The target is a crossover junction endodeoxyribonuclease from an unclassified Caudoviricetes virus.

Target sequence, possibly one domain of the protein: MTIEFTVPYPVRKSAWTKRYGFNAYWAGKKPCVRAADARDLEALVRLCLRQQGIPVRLFEKPVTISFWHNTRMDIDNHAAIEKMTVDAIKGWLLRNDDRRHYREKHSFFHDENYMRVVISDEA

Starting nanobody, numbered sequentially like the target: EVQLQASGGGLVQAGGSLRLSCAASRSDTEILLMGWYRQAPGKQRELVASIFVGGLTYYPDSVKGRFAISRDNAENTVYLQMNSLKPEDTAVYYCNTYVGVTEEFWGQGTQVTVSS

In silico complex, binder last:
């Protein structure tokens, strides 16, 4: 089974990287600000799932999740965005994000004005 | 508080076209997402099109290729161009918005009736 969805960037893409990029996630933000930023991204992801007609359906086999980004950050600096995205799909597409349920993560660049997310249990 | 004013519904023959519009009252916060839903008698309300502030759109398969959503961010207005209408498109059409990711607002419906 393969599920795909997209998450649009804000009008100013720099707002995405300044709020959710690796440096922003680990920088000296107050814990309450970091928690609020995480909740906002997770809410956006769940809104995208609903608006794109993605049914609540937990994968029963271990999954690979692939991400496509179009930002100026180095590829590894998307880890916080990817973590918050996976947190948002728990209870919707994933039962849990431990190694028994989520085996592989792949990160790519693309040229589209959104983040693309593909979840698959196919070899 | 966002108030939504929908218009453009009516009676049309199968194969015809209609254009719906929905103006949102001015908001201090960006209107993130605007969309159209429809509900036929005895059925659940279903999404027919949505558009994010940056222009990313979504359509279910039942209307893809026939319906086109667009928005005017300066006027906070969303449009739905409905082409190649079928009797199964008969429903009350509702616009809605999200202000940020948390606040959802609904307009009053407009009736669309497609006769064979």
């Amino acid at each position: 089974m393969t599920i795909e969805f997209t998450v649009p960037y804000p009008v100013r893409k720099s707002a995405w990287t300044k709020r959710y990029g690796f440096n922003a996630y680990w920088a000296g933000k107050k814990p309450c600000v970091r928690a609020a930023d995480a909740r906002d991204l997770e809410a956006l992801v769940r809104l995208c799932l609903r608006q794109q007609g993605i049914p609540v359906r937990l994968f029963e086999k271990p999954v690979t999740i692939s991400f496509w980004h179009n930002t100026r950050m180095d590829i590894d600096n998307h880890a916080a965005i990817e973590k918050m995205t996976v947190d948002a799909i728990k209870g919707w597409l994933l039962r849990n994000d431990d190694r028994r349920h989520y085996r592989e993560k792949h990160s790519f660049f693309h040229d589209e004005n959104y983040m693309r997310v593909v979840i698959s249990d196919e070899a | 508080e966002v108030q939504l004013q929908a218009s453009g519904g009516g009676l049309v023959q199968a194969g015809g076209s209609l254009r719906l519009s929905c103006a949102a009252s001015r908001s201090d916060t960006e209107i993130l997402l605007m969309g159209w839903y429809r509900q036929a008698p005895g059925k659940q309300r279903e999404l027919v099109a949505s558009i994010f502030v940056g222009g990313l759109t979504y359509y279910p398969d039942s209307v893809k290729g026939r319906f086109a959503i667009s928005r005017d961010n300066a006027e906070n207005t969303v449009y739905l161009q409905m082409n190649s209408l079928k009797p199964e498109d008969t429903a009350v059409y509702y616009c809605n918005t999200y202000v940020g990711v948390t606040e959802e607002f609904w307009g009053q419906g407009t009736q669309v009736t497609v006769s064979s």

All structures here are predicted, and every verdict on binding is computed from them rather than measured.

The first step swaps V53I and Y58F in the binder's CDR2, and predicted binding is essentially unchanged. Position 53 packs on target V11 with either side chain, and the ring at 58 rests on target Q51 and Q52 with or without its hydroxyl. The starting design remains the current lead.

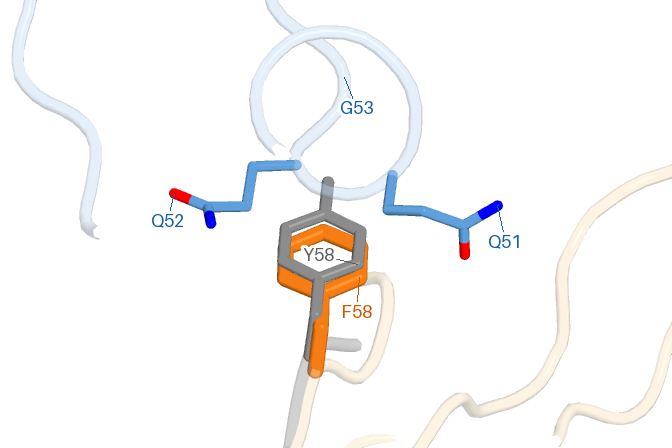
Y58F beside target Q51, Q52 and G53, with the old side chain gray, the new one orange and target residues blue. The close-ups each come from a single predicted structure, whose polar contacts are dashed; the discussion ignores those that don't recur across predictions.

Think of L32F in CDR1 with Y98K in CDR3 as a large downgrade to predicted binding. In the lead, L32 grazes target L44 and L47, while Y98 packs on target L47 and hydrogen-bonds to R50. The variant cannot be placed with confidence and is dropped. Trading a ring for a positive charge near an arginine may be costly, though either swap could be responsible.

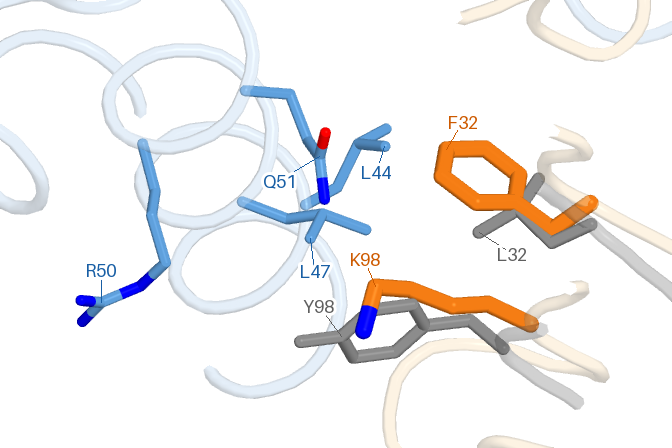
L32F and Y98K with target L44, L47, R50 and Q51.

Next to the current lead, the CDR3 variant T102Y is predicted to bind better. Threonine makes no steady contact, whereas tyrosine packs on target A43 and hydrogen-bonds to D40 and the backbone of R39. A long ring with a polar tip seems to suit this stretch of helix, which offers both kinds of partner. This variant becomes the lead.

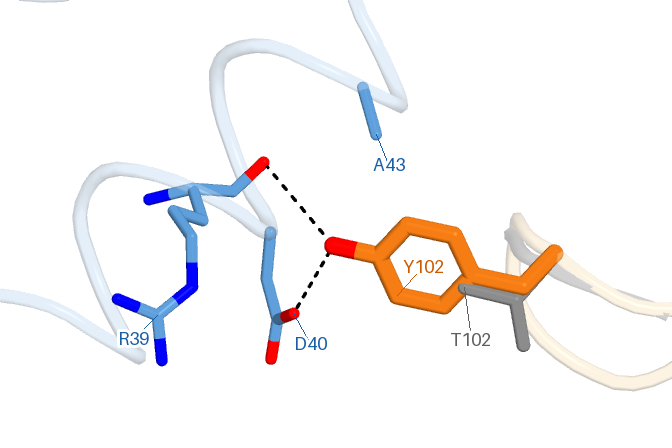
T102Y with target R39, D40 and A43.

The CDR2 swap G54S is affinity-neutral in the prediction. Glycine lies at the fringe of target V11 and N113, and serine merely brushes these along with P8 and Y9. With no firm contact gained, the lead keeps its glycine.

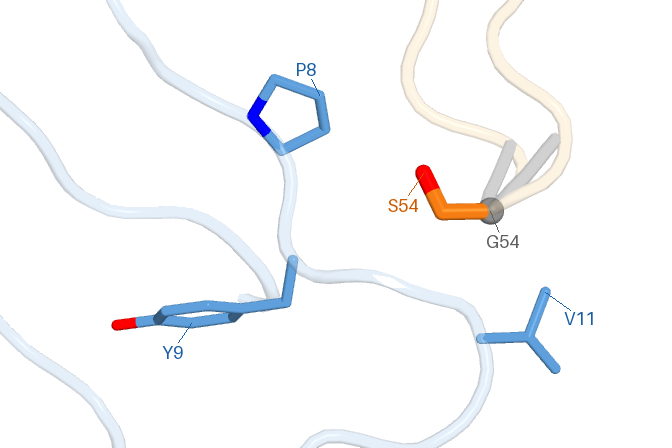
G54S near target P8, Y9 and V11.

Combining F52T and G54N in CDR2 gives what is predicted to be a worse binder. N54 packs on target N113 and hydrogen-bonds to its backbone. Threonine at 52 still meets target P8, as phenylalanine does, but binder L56 loses its hold on that proline. The smaller residue may support the loop less well, although the two effects cannot be separated. Neither swap is kept.

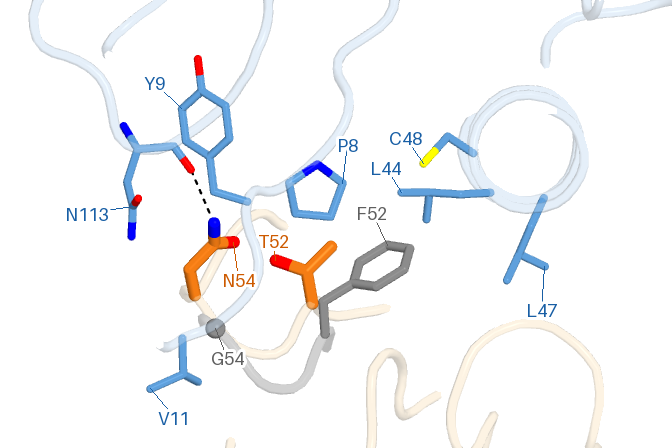
F52T and G54N amid target P8, V11, L47, C48 and N113.

With E30D in CDR1 and G54D in CDR2 installed, the binder is expected to be inferior. Position 30 loses its faint touch on target V11, and D54 only skims target P8, Y9 and N113. Elsewhere, binder S50 and Y102 gain packing on target Q51 and D40 respectively, and binder E104 forms a salt bridge with target R50. These contacts do not explain the decline, and the lead stands.

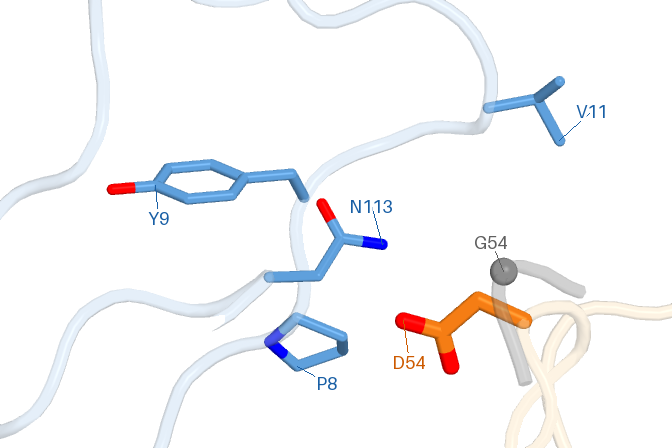
G54D near target P8, Y9, V11 and N113.

The next step applies V53I and Y58F to the lead carrying Y102, and predicted binding improves. As before, position 53 packs on target V11 and position 58 on target Q51 and Q52. Slightly greasier side chains may fit these surfaces better, but the contacts do not show why the same pair was neutral earlier. Both swaps are carried forward.

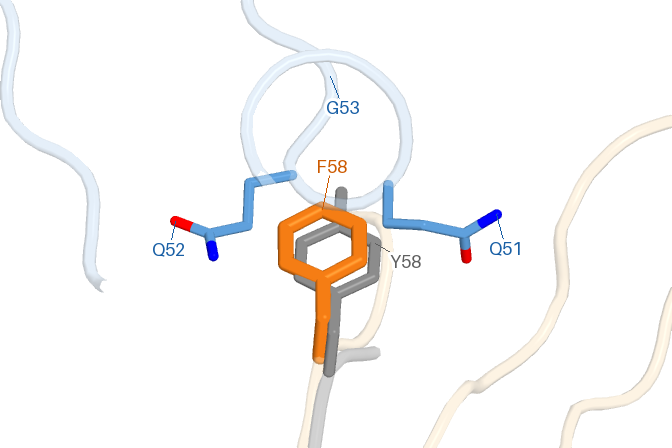
Y58F against target Q51, Q52 and G53.

Count Y102Q as a downgrade to modelled binding. Glutamine loses the hydrogen bonds to target R39 and D40 and hardly reaches A43. Since threonine also fails to engage here, polarity alone appears insufficient, and the rigid ring probably both packs and positions the hydroxyl. Y102 stays.

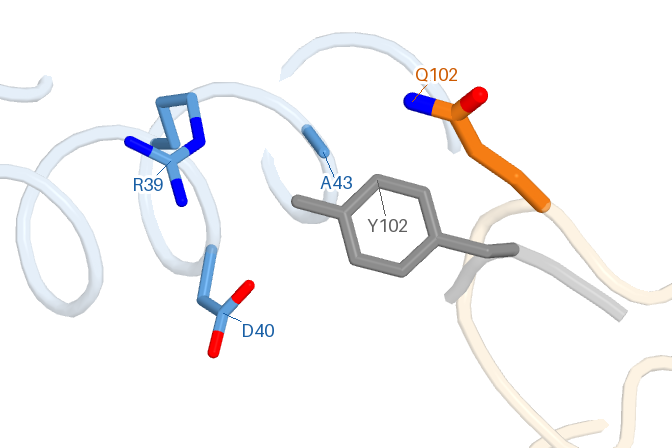
Y102Q with target R39, D40 and A43.

Compared with the current lead, the CDR2 variant with S50N and G54R is predicted to bind worse. Both positions go from glancing contact to hydrogen bonding: N50 with target Q51, and R54 with target N113 and the backbone of P10 and V11, two residues it also packs against. Meanwhile, binder F58 loses its packing on Q51. The new bonds may not repay the cost of burying polar groups, and the pair is discarded.

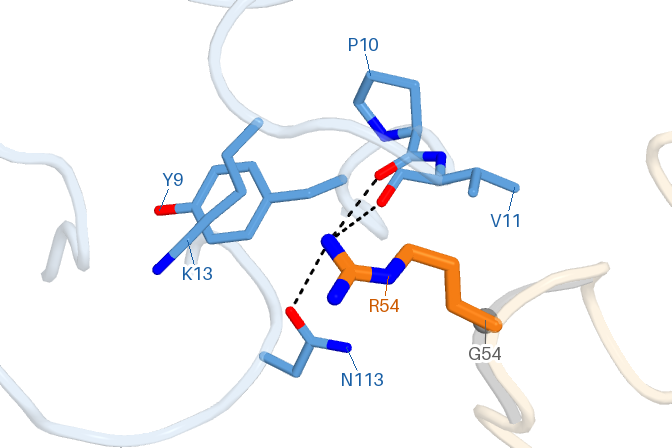
G54R among target Y9, P10, V11, K13 and N113.

The pair S50T and G54A is predicted to reduce affinity. The binder shifts its pose, and position 50 loses its light touch on target Q51. Position 54 leaves target N113 to pack on A36 and D40, with backbone hydrogen bonds to R19 and D40. Either swap might disturb how CDR2 sits, and the lead is unchanged.

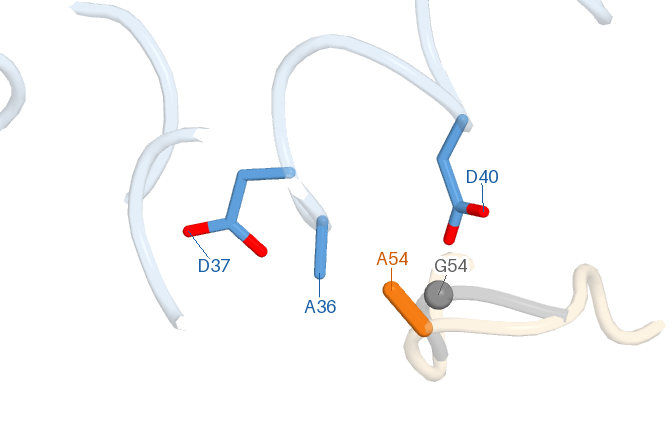
G54A with target A36, D37 and D40, the old binder laid onto the new pose.

On its own, L32F yields a worse binder in the model. The ring packs on target L44, which leucine only grazes, and binder V101 gains contact with target L47. However, Y102 loses its hydrogen bond to the backbone of target R39, suggesting that extra bulk in CDR1 nudges CDR3 out of place. Leucine is retained.

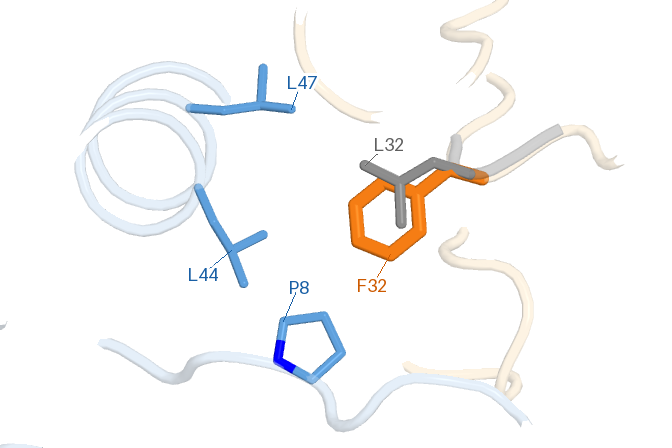
L32F beside target P8, L44 and L47.

With F58V and Y98I in place, the binder is expected to be far inferior. In the lead, F58 covers target Q51 and Q52, and Y98 lies on target L47. The variant has no reliable pose and is set aside. Both replacements are hydrophobic, so the loss may reflect the reach and flat shape of one or both rings.

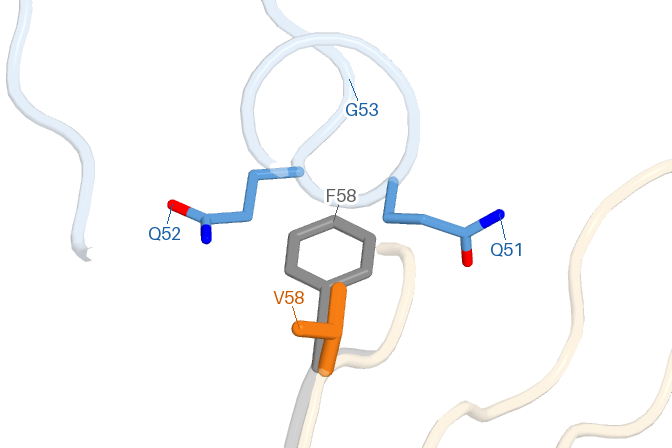
F58V near target Q51, Q52 and G53, the variant laid onto the earlier design's pose.

After the CDR1 swaps E30R and L33T, predicted binding improves on the lead. R30 makes no steady contact, where glutamate brushes target V11. T33 keeps leucine's packing on target L47 and Q51 and adds a hydrogen bond to Q51.

Around them, binder L32 settles on target L47, and the framework residues Y37 and L47 gain packing on target Q51 and Q52 respectively. Binder L56 slips off target P8, and F58 off Q51. A small hydroxyl-bearing residue plausibly suits the glutamine, though the change of charge at 30 may also contribute. Both swaps enter the lead.

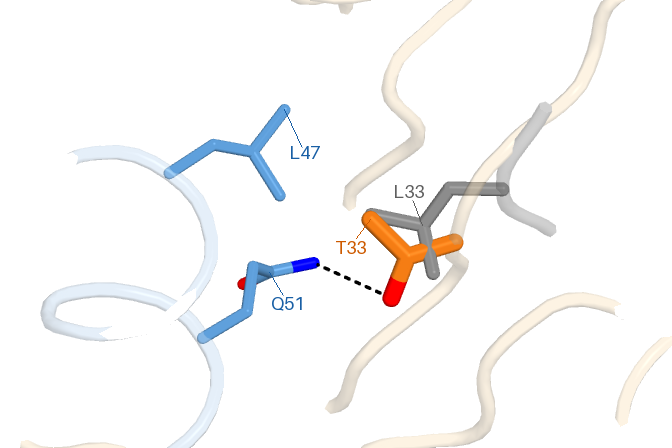
L33T with target L47 and Q51.

Think of F52S with V101E as a severe setback for predicted binding. In the lead, F52 packs on target P8, L47, C48 and Q51, while V101 in CDR3 covers target A43, L44 and L47. No confident placement emerges for the variant. Each swap puts a polar group on a largely hydrophobic surface, so either could do the damage, and neither is kept.

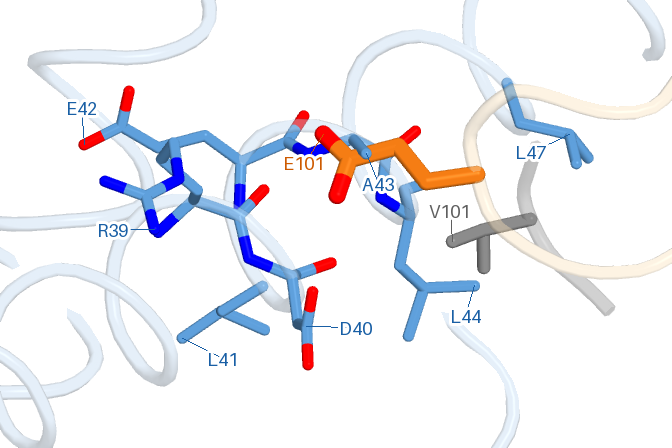
V101E beside target D40, A43, L44 and L47, the variant laid onto the earlier design's pose.

Beside the current lead, the F52L variant is predicted to bind far worse. Leucine keeps target P8 but loses L47, C48 and Q51. Binder Y37 also loses its packing on Q51, and binder N96 its hydrogen bond to that residue. New packing by I53 on target P8 and by F58 on target G53 does not compensate. The full ring seems necessary to span the target's strand and helix, so F52 stays.

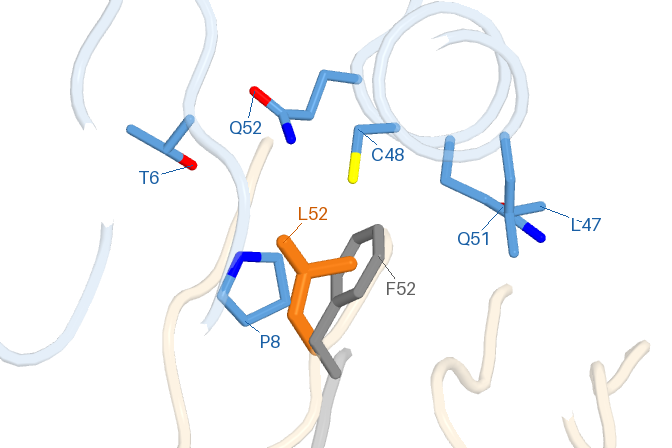
F52L among target P8, L47, C48 and Q51.

V101F is strongly affinity-reducing in the prediction. The ring keeps target A43 and L44 but trades L47 for the charged D40, and binder N96 again loses its hydrogen bond to target Q51. This site appears to suit a compact hydrophobic side chain, and valine remains.

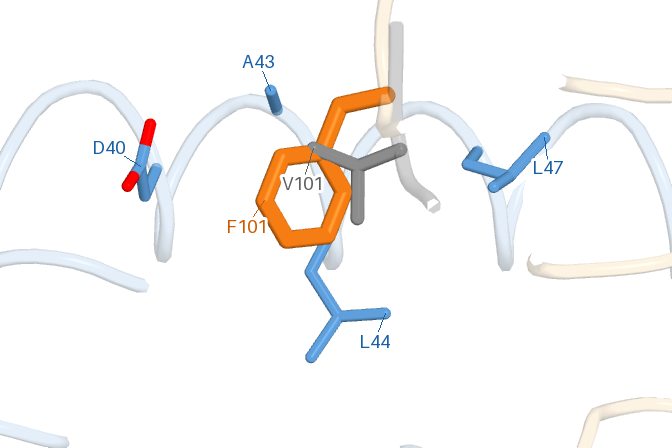
V101F against target D40, A43, L44 and L47.

The best design overall carries E30R, L33T, V53I, Y58F and T102Y. Its modelled interface is confident, and it is predicted to bind far better than the starting nanobody.

Final sequence: EVQLQASGGGLVQAGGSLRLSCAASRSDTRILTMGWYRQAPGKQRELVASIFIGGLTFYPDSVKGRFAISRDNAENTVYLQMNSLKPEDTAVYYCNTYVGVYEEFWGQGTQVTVSS

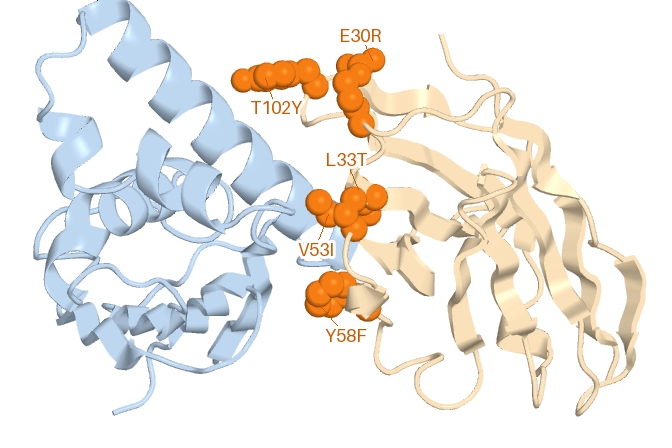
The final complex, with the target pale blue, the binder pale orange and side chains that differ from the start as orange spheres.

The predictions favor a binder that covers the target's helical face from R39 to Q52 and reaches P8 and Y114 on the strands. The hydrophobic center, around target A43, L44, L47 and C48, is best served by phenylalanine at binder position 52, compact valine at 101 and leucine at 32. Target Q51 is the polar hub, taking hydrogen bonds from binder T33, Y37, S50 and N96.

At the edges, the models favor tyrosine at 102, packing on target A43 while bonding to R39 and D40, and binder L56 rests on target Y114. They also support keeping Y98 against target L47 and R50 and a ring at 58 against target Q52, although those rings were removed only alongside other swaps.

The changes to avoid are shrinking 52, putting a bulky ring at 32 or 101, and replacing Y102 with a flexible polar residue. Polar or charged groups on the hydrophobic center also look risky. Position 54 tolerates serine, but no variant altered there improves predicted binding, even when it adds hydrogen bonds.